Single and paired swaps in a nanobody against an antibiotic biosynthesis monooxygenase

The target is an antibiotic biosynthesis monooxygenase from Eubacteriales, and the binder is a nanobody; residues are numbered sequentially along each chain shown.

Target sequence: MITIVSKNIVKEGKAEEFKALAKELIEESRKETGCISYNLNQDISNKNILTFIEEWEDKAAIDKHNKSAHFTSIVPKLGELREEKDLNLYIRV

Starting nanobody: DVQLQASGGGSVQAGGSLRLSCVASQNIDDFLEMGWYRQVPGSQRERVALIYSIVTYYAGSVEGRFTISRDNAKNSIYLQMNNLKPEDSAVYYCRAFDEEDYWGQGTQVTVSS

In silico complex, binder last:
């Protein structure tokens, strides 16, 4: 099981647009074989910080996800709405 | 056992460029992620760049100057380092991960002002 944490510092005034675009990405990702969970979380102290926390069964599931239509069509648009991104991958111990 | 062999380090003046190479002993598509880390004596290793699937990530201090890439036919990843600064001087390590960590030997990069 692999966890992906993708922290996005969203541009001032763009948090609601980011959430709206992310809705389809979340819904379609949850339907994928090998997706254990896929959630967007908002920092309680800074509403412009929006973090995806994803759990995947294995590398093959992640590879398929990264090539999916919902990923390739939506993720670049989310990139236009953020100033910074931080990315970390974890295995469950 | 997985072997990673890093090369391409050297000495260069500030503003110069270097390209690091890391050759794996197996198909690099088998790894969840690969990347480059760097370390100066007395400090922790810091993540410089990584690649997983088609996604790349860079530390803020190198973004726009460094580029990670891969060549699956050669079982290799690369780090193109442009506009080098003295603070980029470090030993650079290649890393591959597939439930276990694999580290190459370091390659020294020295940037003089």
């Amino acid at each position: 099981m692999i966890t992906i944490v993708s922290k996005n510092i969203v541009k001032e005034g763009k948090a609601e647009e980011f959430k709206a675009l992310a809705k389809e990405l979340i819904e379609e990702s949850r339907k994928e074989t090998g997706c254990i969970s896929y959630n967007l979380n908002q920092d309680i102290s800074n509403k412009n910080i929006l973090t995806f926390i994803e759990e995947w069964e294995d590398k093959a599931a992640i590879d398929k996800h990264n090539k999916s239509a919902h990923f390739t069509s939506i993720v670049p648009k989310l990139g236009e709405l953020r100033e910074e991104k931080d990315l970390n991958l974890y295995i469950r111990v | 056992d997985v072997q990673l062999q890093a090369s391409g380090g050297g000495s260069v003046q500030a503003g110069g460029s270097l390209r690091l190479s890391c050759v794996a002993s197996q198909n690099i598509d088998d790894f969840l992620e690969m990347g480059w880390y760097r370390q100066v004596p007395g400090s922790q290793r810091e993540r410089v760049a990584l690649i997983y699937s088609i996604v790349t990530y860079y530390a803020g201090s190198v973004e726009g100057r460094f580029t990670i890439s891969r060549d699956n036919a050669k079982n290799s990843i690369y780090l193109q380092m442009n506009n080098l600064k003295p603070e980029d001087s470090a030993v650079y390590y290649c890393r591959a991960f597939d439930e276990e960590d694999y580290w190459g030997q370091g390659t020294q990069v020295t940037v003089s002002s």

Everything said here about binding rests on computer-predicted structures and outcomes, not on measurements.

1. The incumbent is the best design so far, which for now is the starting nanobody. Take a mutant with tryptophan in place of Phe31, in the first binding loop (CDR1), and methionine in place of Ile54, in the second (CDR2). Compared with the incumbent, is its binding to the target predicted to improve?
Result: No, binding is predicted to decline, and the incumbent stays. Phe31 only grazes the target's Lys59, while Ile54 rests against the target's Asn66. The mutant gets no reliable placement on the target, so its new contacts cannot be read, and neither swap can be singled out as the cause.

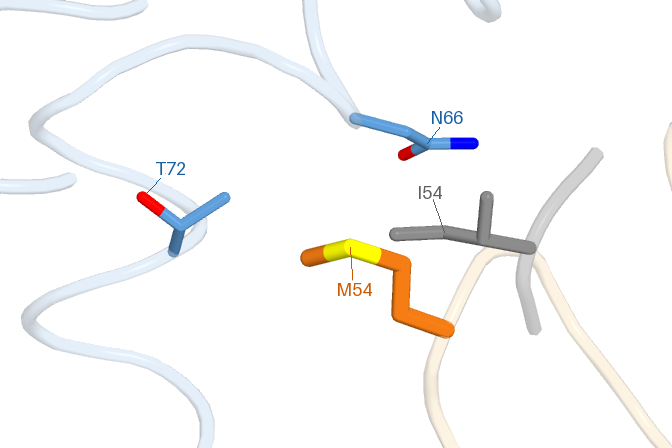
Methionine in place of Ile54 (orange, old side chain gray), with the target's Asn66 and Thr72 in blue. These views use one predicted model apiece and draw its polar contacts as dashes; the text follows the consensus of the predictions, so the two can differ.

2. Now put tyrosine in place of Asp30 and tryptophan in place of Leu32, both in CDR1. In which direction does the pair shift affinity for the target?
Result: Downward; affinity is predicted to drop, and neither swap is kept. Asp30 has only a marginal contact with the target's Lys59, but Leu32 is well buried against the target's Ile2, Lys59 and Leu89. The model finds no dependable pose for the mutant. Tryptophan may be too bulky for leucine's place, though the pair does not isolate it.

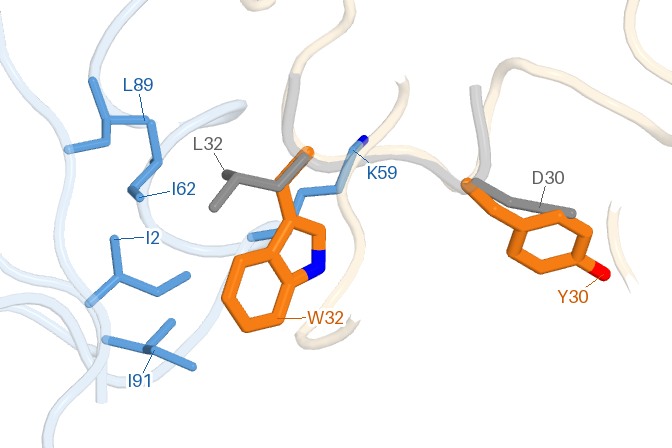
Tryptophan in place of Leu32 and tyrosine in place of Asp30, laid onto the earlier design's pose, with the target's Ile2, Lys59, Ile62, Leu89 and Ile91.

3. Try a smaller side chain at the same CDR1 position: valine in place of Leu32, alone. Is the interaction with the target likely to be reinforced?
Result: No, it is predicted to be undermined, and Leu32 stays. Leucine fills a greasy spot made by the target's Ile2 and Leu89 and the side of Lys59. With valine the predicted pose is no longer trustworthy. Valine is also hydrophobic but smaller, so a likely reason is that it fills this spot less completely.

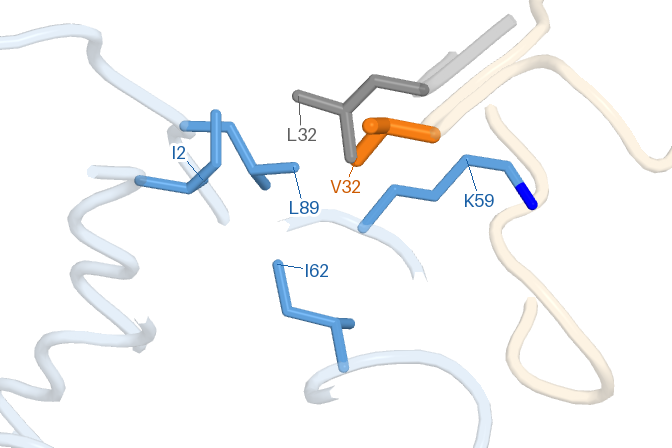
Valine in place of Leu32, with the target's Ile2, Lys59, Ile62 and Leu89.

4. Keep valine in place of Leu32 in this mutant, and add histidine in place of Ser53 in CDR2. Is the pair harmful or helpful to the complex with the target?
Result: Harmful, by prediction; the incumbent is unchanged. Ser53 hydrogen-bonds to the target's Asp63 and Asn66, and the mutant has no settled pose to show what histidine does instead. Valine at position 32 is already predicted to weaken binding by itself, so histidine's own share stays unknown; it does not visibly rescue the loss.

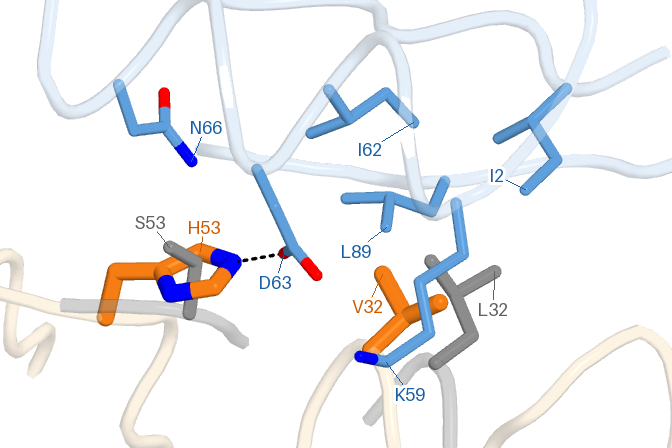
Valine in place of Leu32 and histidine in place of Ser53, with the target's Ile2, Lys59, Ile62, Asp63, Asn66 and Leu89.

5. Next comes valine in place of Tyr52, in CDR2. Is this mutant affinity-enhancing, affinity-reducing or neutral toward the target?
Result: Affinity-enhancing, by prediction, so valine at 52 is carried forward. The tyrosine packs on the target's Ile4, Ile62, Leu87 and Leu89; the valine keeps only Leu89. Nearby, the backbone of Thr56 gains a hydrogen bond to the target's Lys85, while Tyr57 loses its hydrogen bond to the target's Asp86. This tally does not plainly favor the swap. Perhaps the smaller side chain lets the loop settle better.

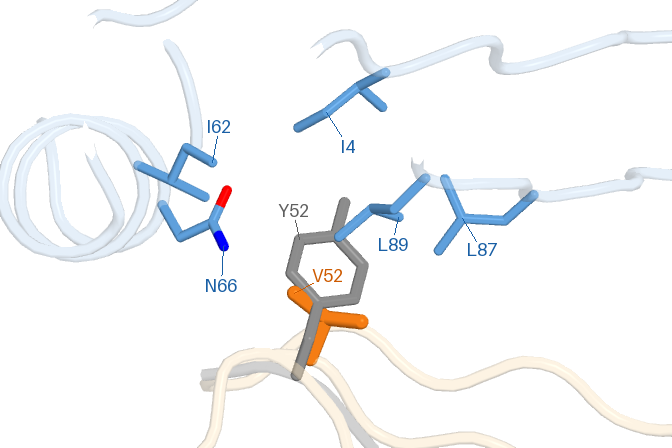
Valine in place of Tyr52, with the target's Ile4, Ile62, Asn66, Leu87 and Leu89.

6. Return to CDR1, with valine in place of Asp30 and methionine in place of Phe31. Would one anticipate this mutant to bind the target less well than the incumbent?
Result: No, comparable binding is predicted, and the incumbent is retained. Before and after, both positions touch only the fringe of the target's Lys59. Side chains with so little contact probably have little to lose, even when a negative charge is removed.

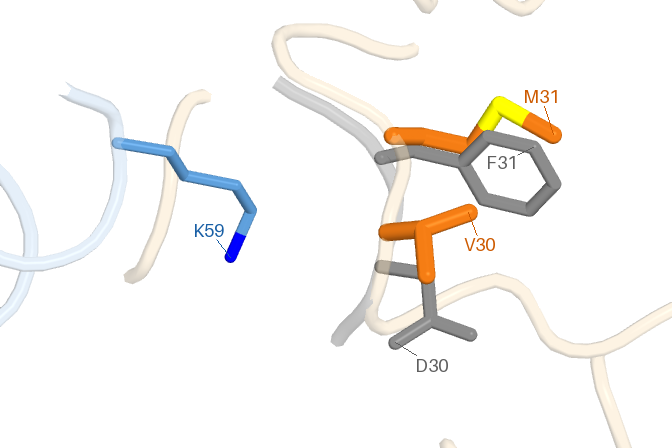
Methionine in place of Phe31 and valine in place of Asp30, with the target's Lys59.

7. Consider proline in place of Ile54 and leucine in place of Val55, neighbors in CDR2. Is the mutant predicted to bind the target better than the incumbent does?
Result: No, binding is predicted to decline, and both swaps are dropped. Ile54 packs on the target's Asn66, and Val55 on the target's Asn66 and Phe71. No convincing pose comes back for the mutant. Proline stiffens a backbone and leucine adds bulk; either could be at fault, and the pair cannot say which.

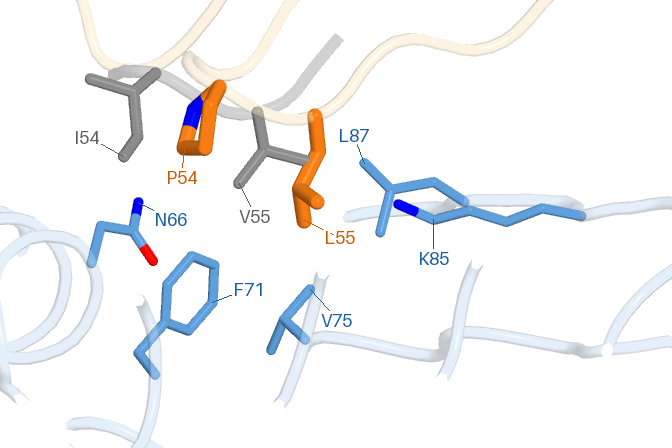
Leucine in place of Val55 and proline in place of Ile54, with the target's Asn66, Phe71, Val75, Lys85 and Leu87.

8. Place phenylalanine in place of Val55, with nothing else altered. Which way does affinity for the target move?
Result: Downward; affinity is predicted to drop by a large margin, and Val55 remains. The valine sits against the target's Asn66 and Phe71. One might hope for an aromatic ring to pair with Phe71, but the mutant's placement is too uncertain to show any such contact. The likeliest reason is size: the ring is much larger than valine.

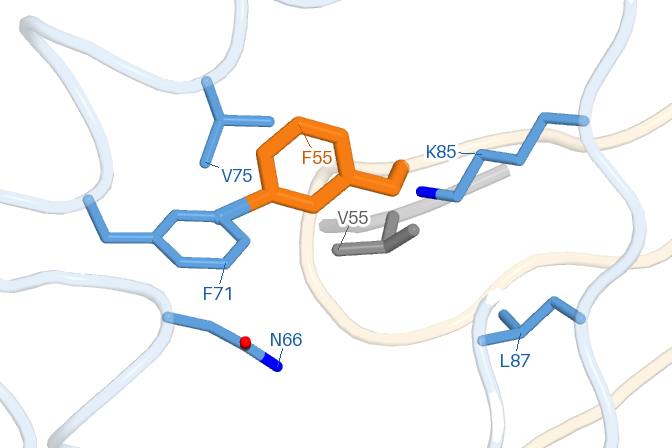
Phenylalanine in place of Val55, with the target's Asn66, Phe71, Val75, Lys85 and Leu87.

9. Strip a CDR2 side chain away, with glycine in place of Ser53. Is the interaction with the target likely to be reinforced?
Result: No, it is predicted to be badly undermined, and Ser53 is kept. In the incumbent this serine makes only light contact with the target's Asp63, Asn66 and Lys67, so the size of the fall is more than those contacts explain. Glycine makes a backbone more flexible, which may unsettle the loop; the mutant indeed has no firm pose.

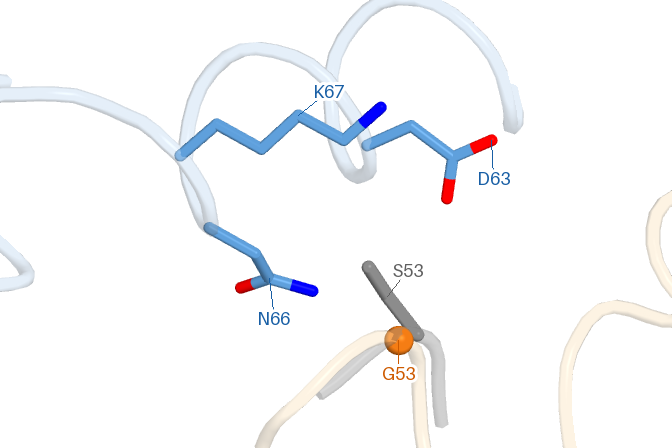
Glycine in place of Ser53, with the target's Asp63, Asn66 and Lys67.

10. Pair glutamine in place of Leu32, in CDR1, with tyrosine in place of Leu50, in CDR2. Is this harmful or helpful to the complex with the target?
Result: Harmful, by prediction; neither swap is adopted. Leu32 packs on the target's Ile2, Lys59 and Leu89, whereas Leu50 merely brushes the target's Leu87. The mutant's pose cannot be relied on. Polar glutamine suits a hydrophobic spot poorly, which may contribute, but tyrosine's part is not separated.

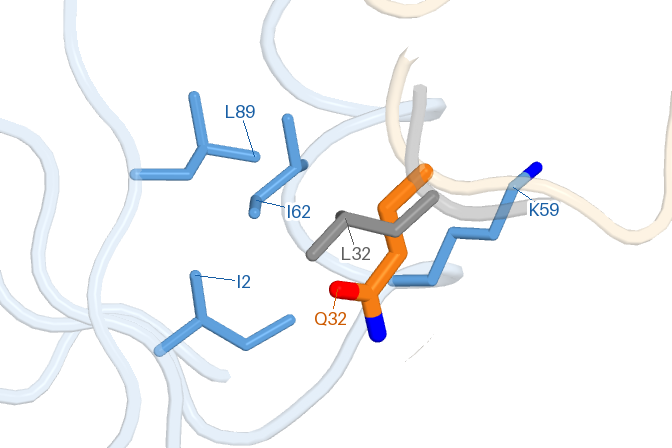
Glutamine in place of Leu32, with the target's Ile2, Lys59, Ile62 and Leu89.

11. Here phenylalanine goes in place of Glu33, in CDR1, and asparagine in place of Glu99, in the third binding loop (CDR3). Classify the mutant: affinity-enhancing, affinity-reducing or neutral toward the target?
Result: Affinity-enhancing, by prediction, and both swaps join the incumbent. Direct contacts barely change: position 33 still skims the target's Leu89, and Asn99 now just reaches the target's Ile91. Elsewhere, the backbone of Val52 gains a hydrogen bond to the target's Asn66 and Ile54 packs on the target's Lys67, while Thr56 loses its backbone bond to Lys85. These shifts do not clearly explain the gain, nor which swap brings it.

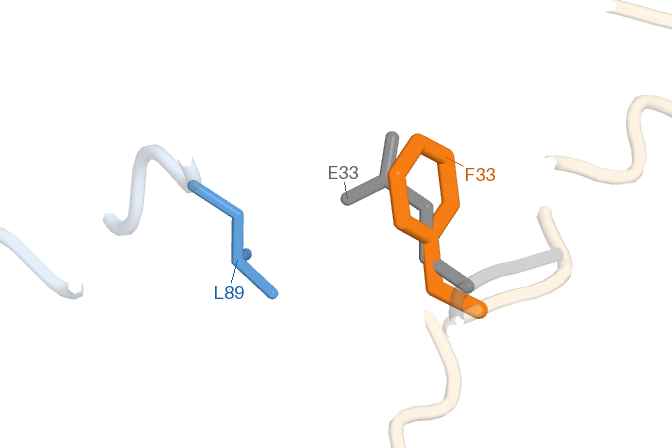
Phenylalanine in place of Glu33, with the target's Leu89.

12. Test glutamate in place of Asp30, in CDR1, together with phenylalanine in place of Leu50, in CDR2. Would one anticipate weaker binding to the target than the incumbent's?
Result: Yes, weaker binding is predicted, and the incumbent stands. Glu30 grazes the target's Lys59 just as Asp30 does. Phe50 packs on the target's Leu87 more firmly than Leu50, which only lightly meets Leu87 and Leu89. More contact thus comes with a worse prediction; the larger ring may strain its surroundings, though the pair leaves this open.

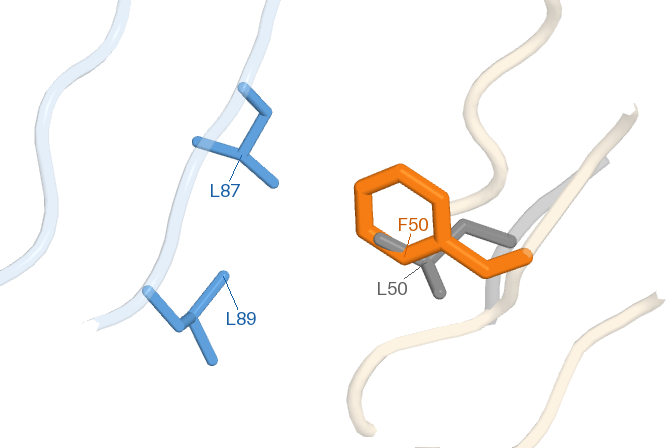
Phenylalanine in place of Leu50, with the target's Leu87 and Leu89.

13. Two CDR2 swaps come together: histidine in place of Leu50 and phenylalanine in place of Tyr57. Does the mutant improve on the incumbent's predicted binding to the target?
Result: No, binding is predicted to decline sharply, and both are discarded. Leu50 lies lightly against the target's Leu87 and Leu89, and Tyr57 packs on the target's Lys85 and Leu87. The mutant yields no pose worth reading. Histidine is more polar than leucine, a possible handicap beside two leucines, but the blame cannot be divided.

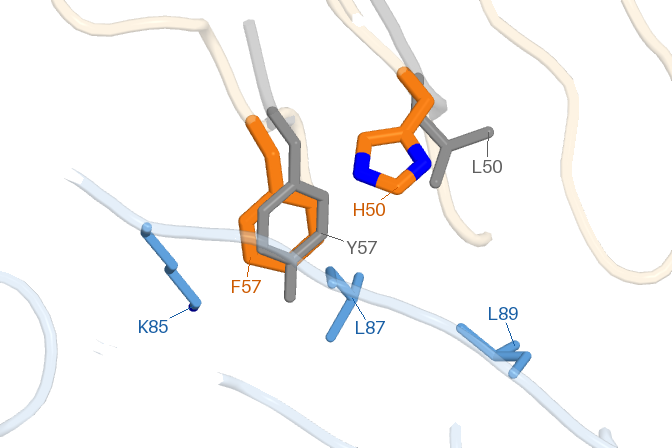
Phenylalanine in place of Tyr57 and histidine in place of Leu50, with the target's Lys85, Leu87 and Leu89.

14. Now an acidic side chain: aspartate in place of Tyr57, alone. In what direction does affinity for the target shift?
Result: Upward; affinity is predicted to rise, and aspartate at 57 is carried forward. Tyr57 packs on the target's Lys85 and Leu87. Asp57 keeps those neighbors, forms a salt bridge with Lys85 and hydrogen-bonds to the backbone of Leu87, though it also lies near the like-charged Asp86. Leu50 now packs on Leu87, while Ser53 loses its packing on Asp63. Attraction to Lys85 probably outweighs repulsion from Asp86.

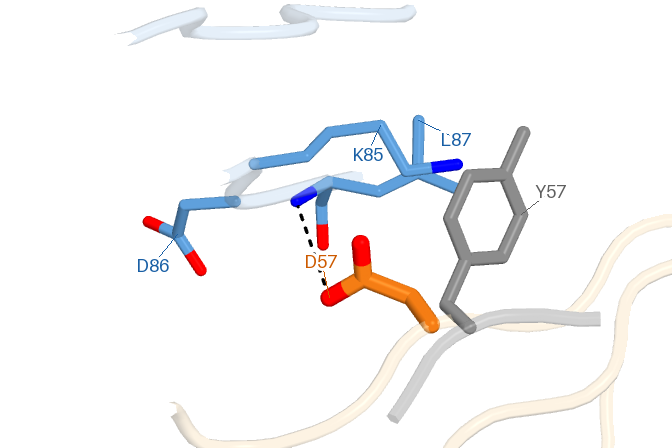
Aspartate in place of Tyr57, with the target's Lys85, Asp86 and Leu87.

15. Swap tyrosine in place of Ser53 and leucine in place of Asp57, both in CDR2. Is the interaction with the target likely to be reinforced?
Result: No, it is predicted to be severely undermined, and the incumbent holds. Ser53 has slight contacts with the target's Asp63, Asn66 and Lys67; Asp57 has its salt bridge to Lys85 and its bond to Leu87's backbone. Leucine can form neither, a plausible part of the loss. The mutant has no credible pose, and tyrosine's effect is not isolated.

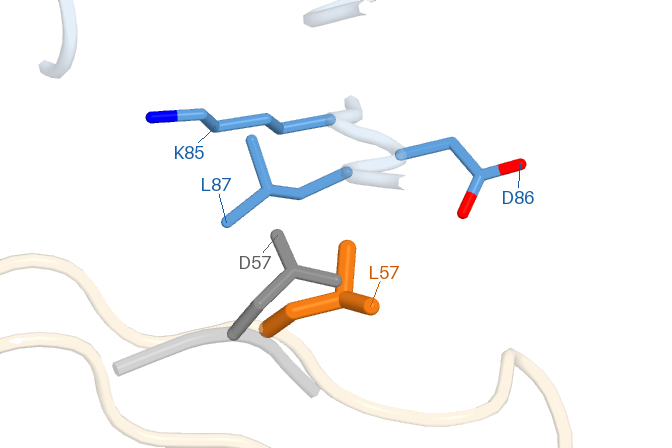
Leucine in place of Asp57, with the target's Lys85, Asp86 and Leu87.

16. Put tryptophan in place of Leu50, a single CDR2 swap. Is it harmful or helpful to the complex with the target?
Result: Harmful, and by a large predicted margin, so Leu50 stays. The leucine packs on the target's Leu87; the tryptophan packs on Leu87 and also Asn88. Contact grows, yet the prediction worsens. The likely cost is bulk, with the big ring system disturbing its surroundings more than the extra contact repays.

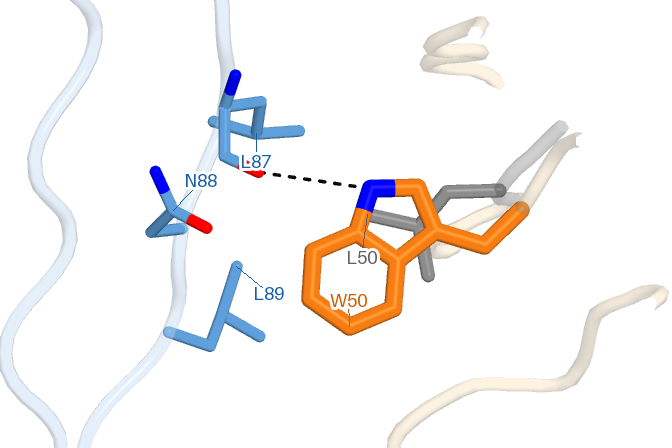
Tryptophan in place of Leu50, with the target's Leu87, Asn88 and Leu89.

17. Last, valine goes in place of Ile28, in CDR1, and tyrosine in place of Phe97, in CDR3. Is the mutant affinity-enhancing, affinity-reducing or neutral toward the target?
Result: Affinity-enhancing, by prediction, and both swaps are accepted. Position 28 has no lasting contact with the target before or after. Phe97 packs on the target's Ile91, while Tyr97 scarcely meets it. Ser53 now packs on the target's Asn66. The contacts do not account for the gain, and the two swaps are not separated.

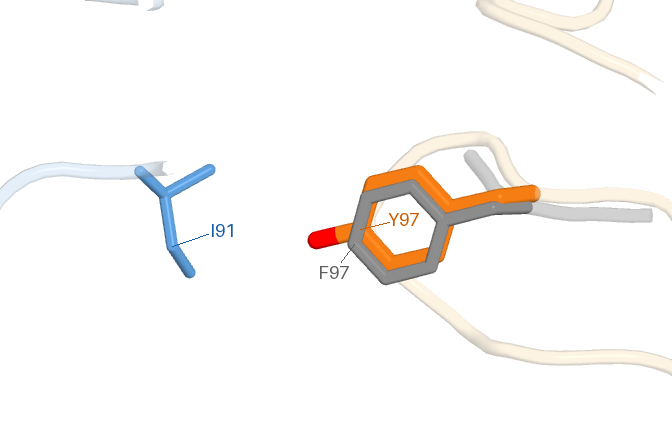
Tyrosine in place of Phe97, with the target's Ile91.

This last mutant is the overall best, predicted to bind far better than the starting nanobody. It carries Val28, Phe33, Val52, Asp57, Tyr97 and Asn99.

Final nanobody: DVQLQASGGGSVQAGGSLRLSCVASQNVDDFLFMGWYRQVPGSQRERVALIVSIVTDYAGSVEGRFTISRDNAKNSIYLQMNNLKPEDSAVYYCRAYDNEDYWGQGTQVTVSS

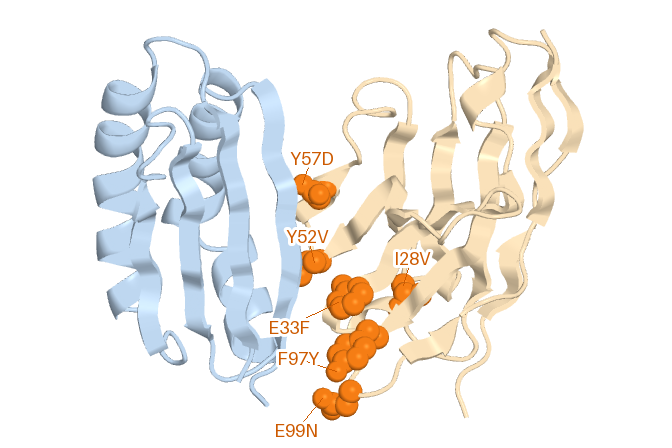
The whole final complex, target pale blue and binder pale orange, with the side chains that differ from the start as orange spheres.

What does this target want from a binder? The predictions favor a compact, hydrophobic CDR1 residue at position 32, where leucine meets the target's Ile2, Lys59 and Leu89; valine alone does worse, and tryptophan and glutamine fail in pairs. In CDR2 they favor leucine at 50, valine at 52 and 55, and serine at 53. Avoid large aromatics at 50 and 55, even where they add contact, and avoid glycine at 53. At 57, aspartate is favored over tyrosine. Its salt bridge to Lys85 is absent from the final model, but its bond to Leu87's backbone remains. Arg47, in the framework, pairs with the target's Asp86 and is never tested, so keeping it is merely prudent. Positions 30 and 31 lie at the edge and tolerate valine with methionine. The gains from the pairs at 33 and 99, and at 28 and 97, are best treated as joint effects with no clear contact-based cause.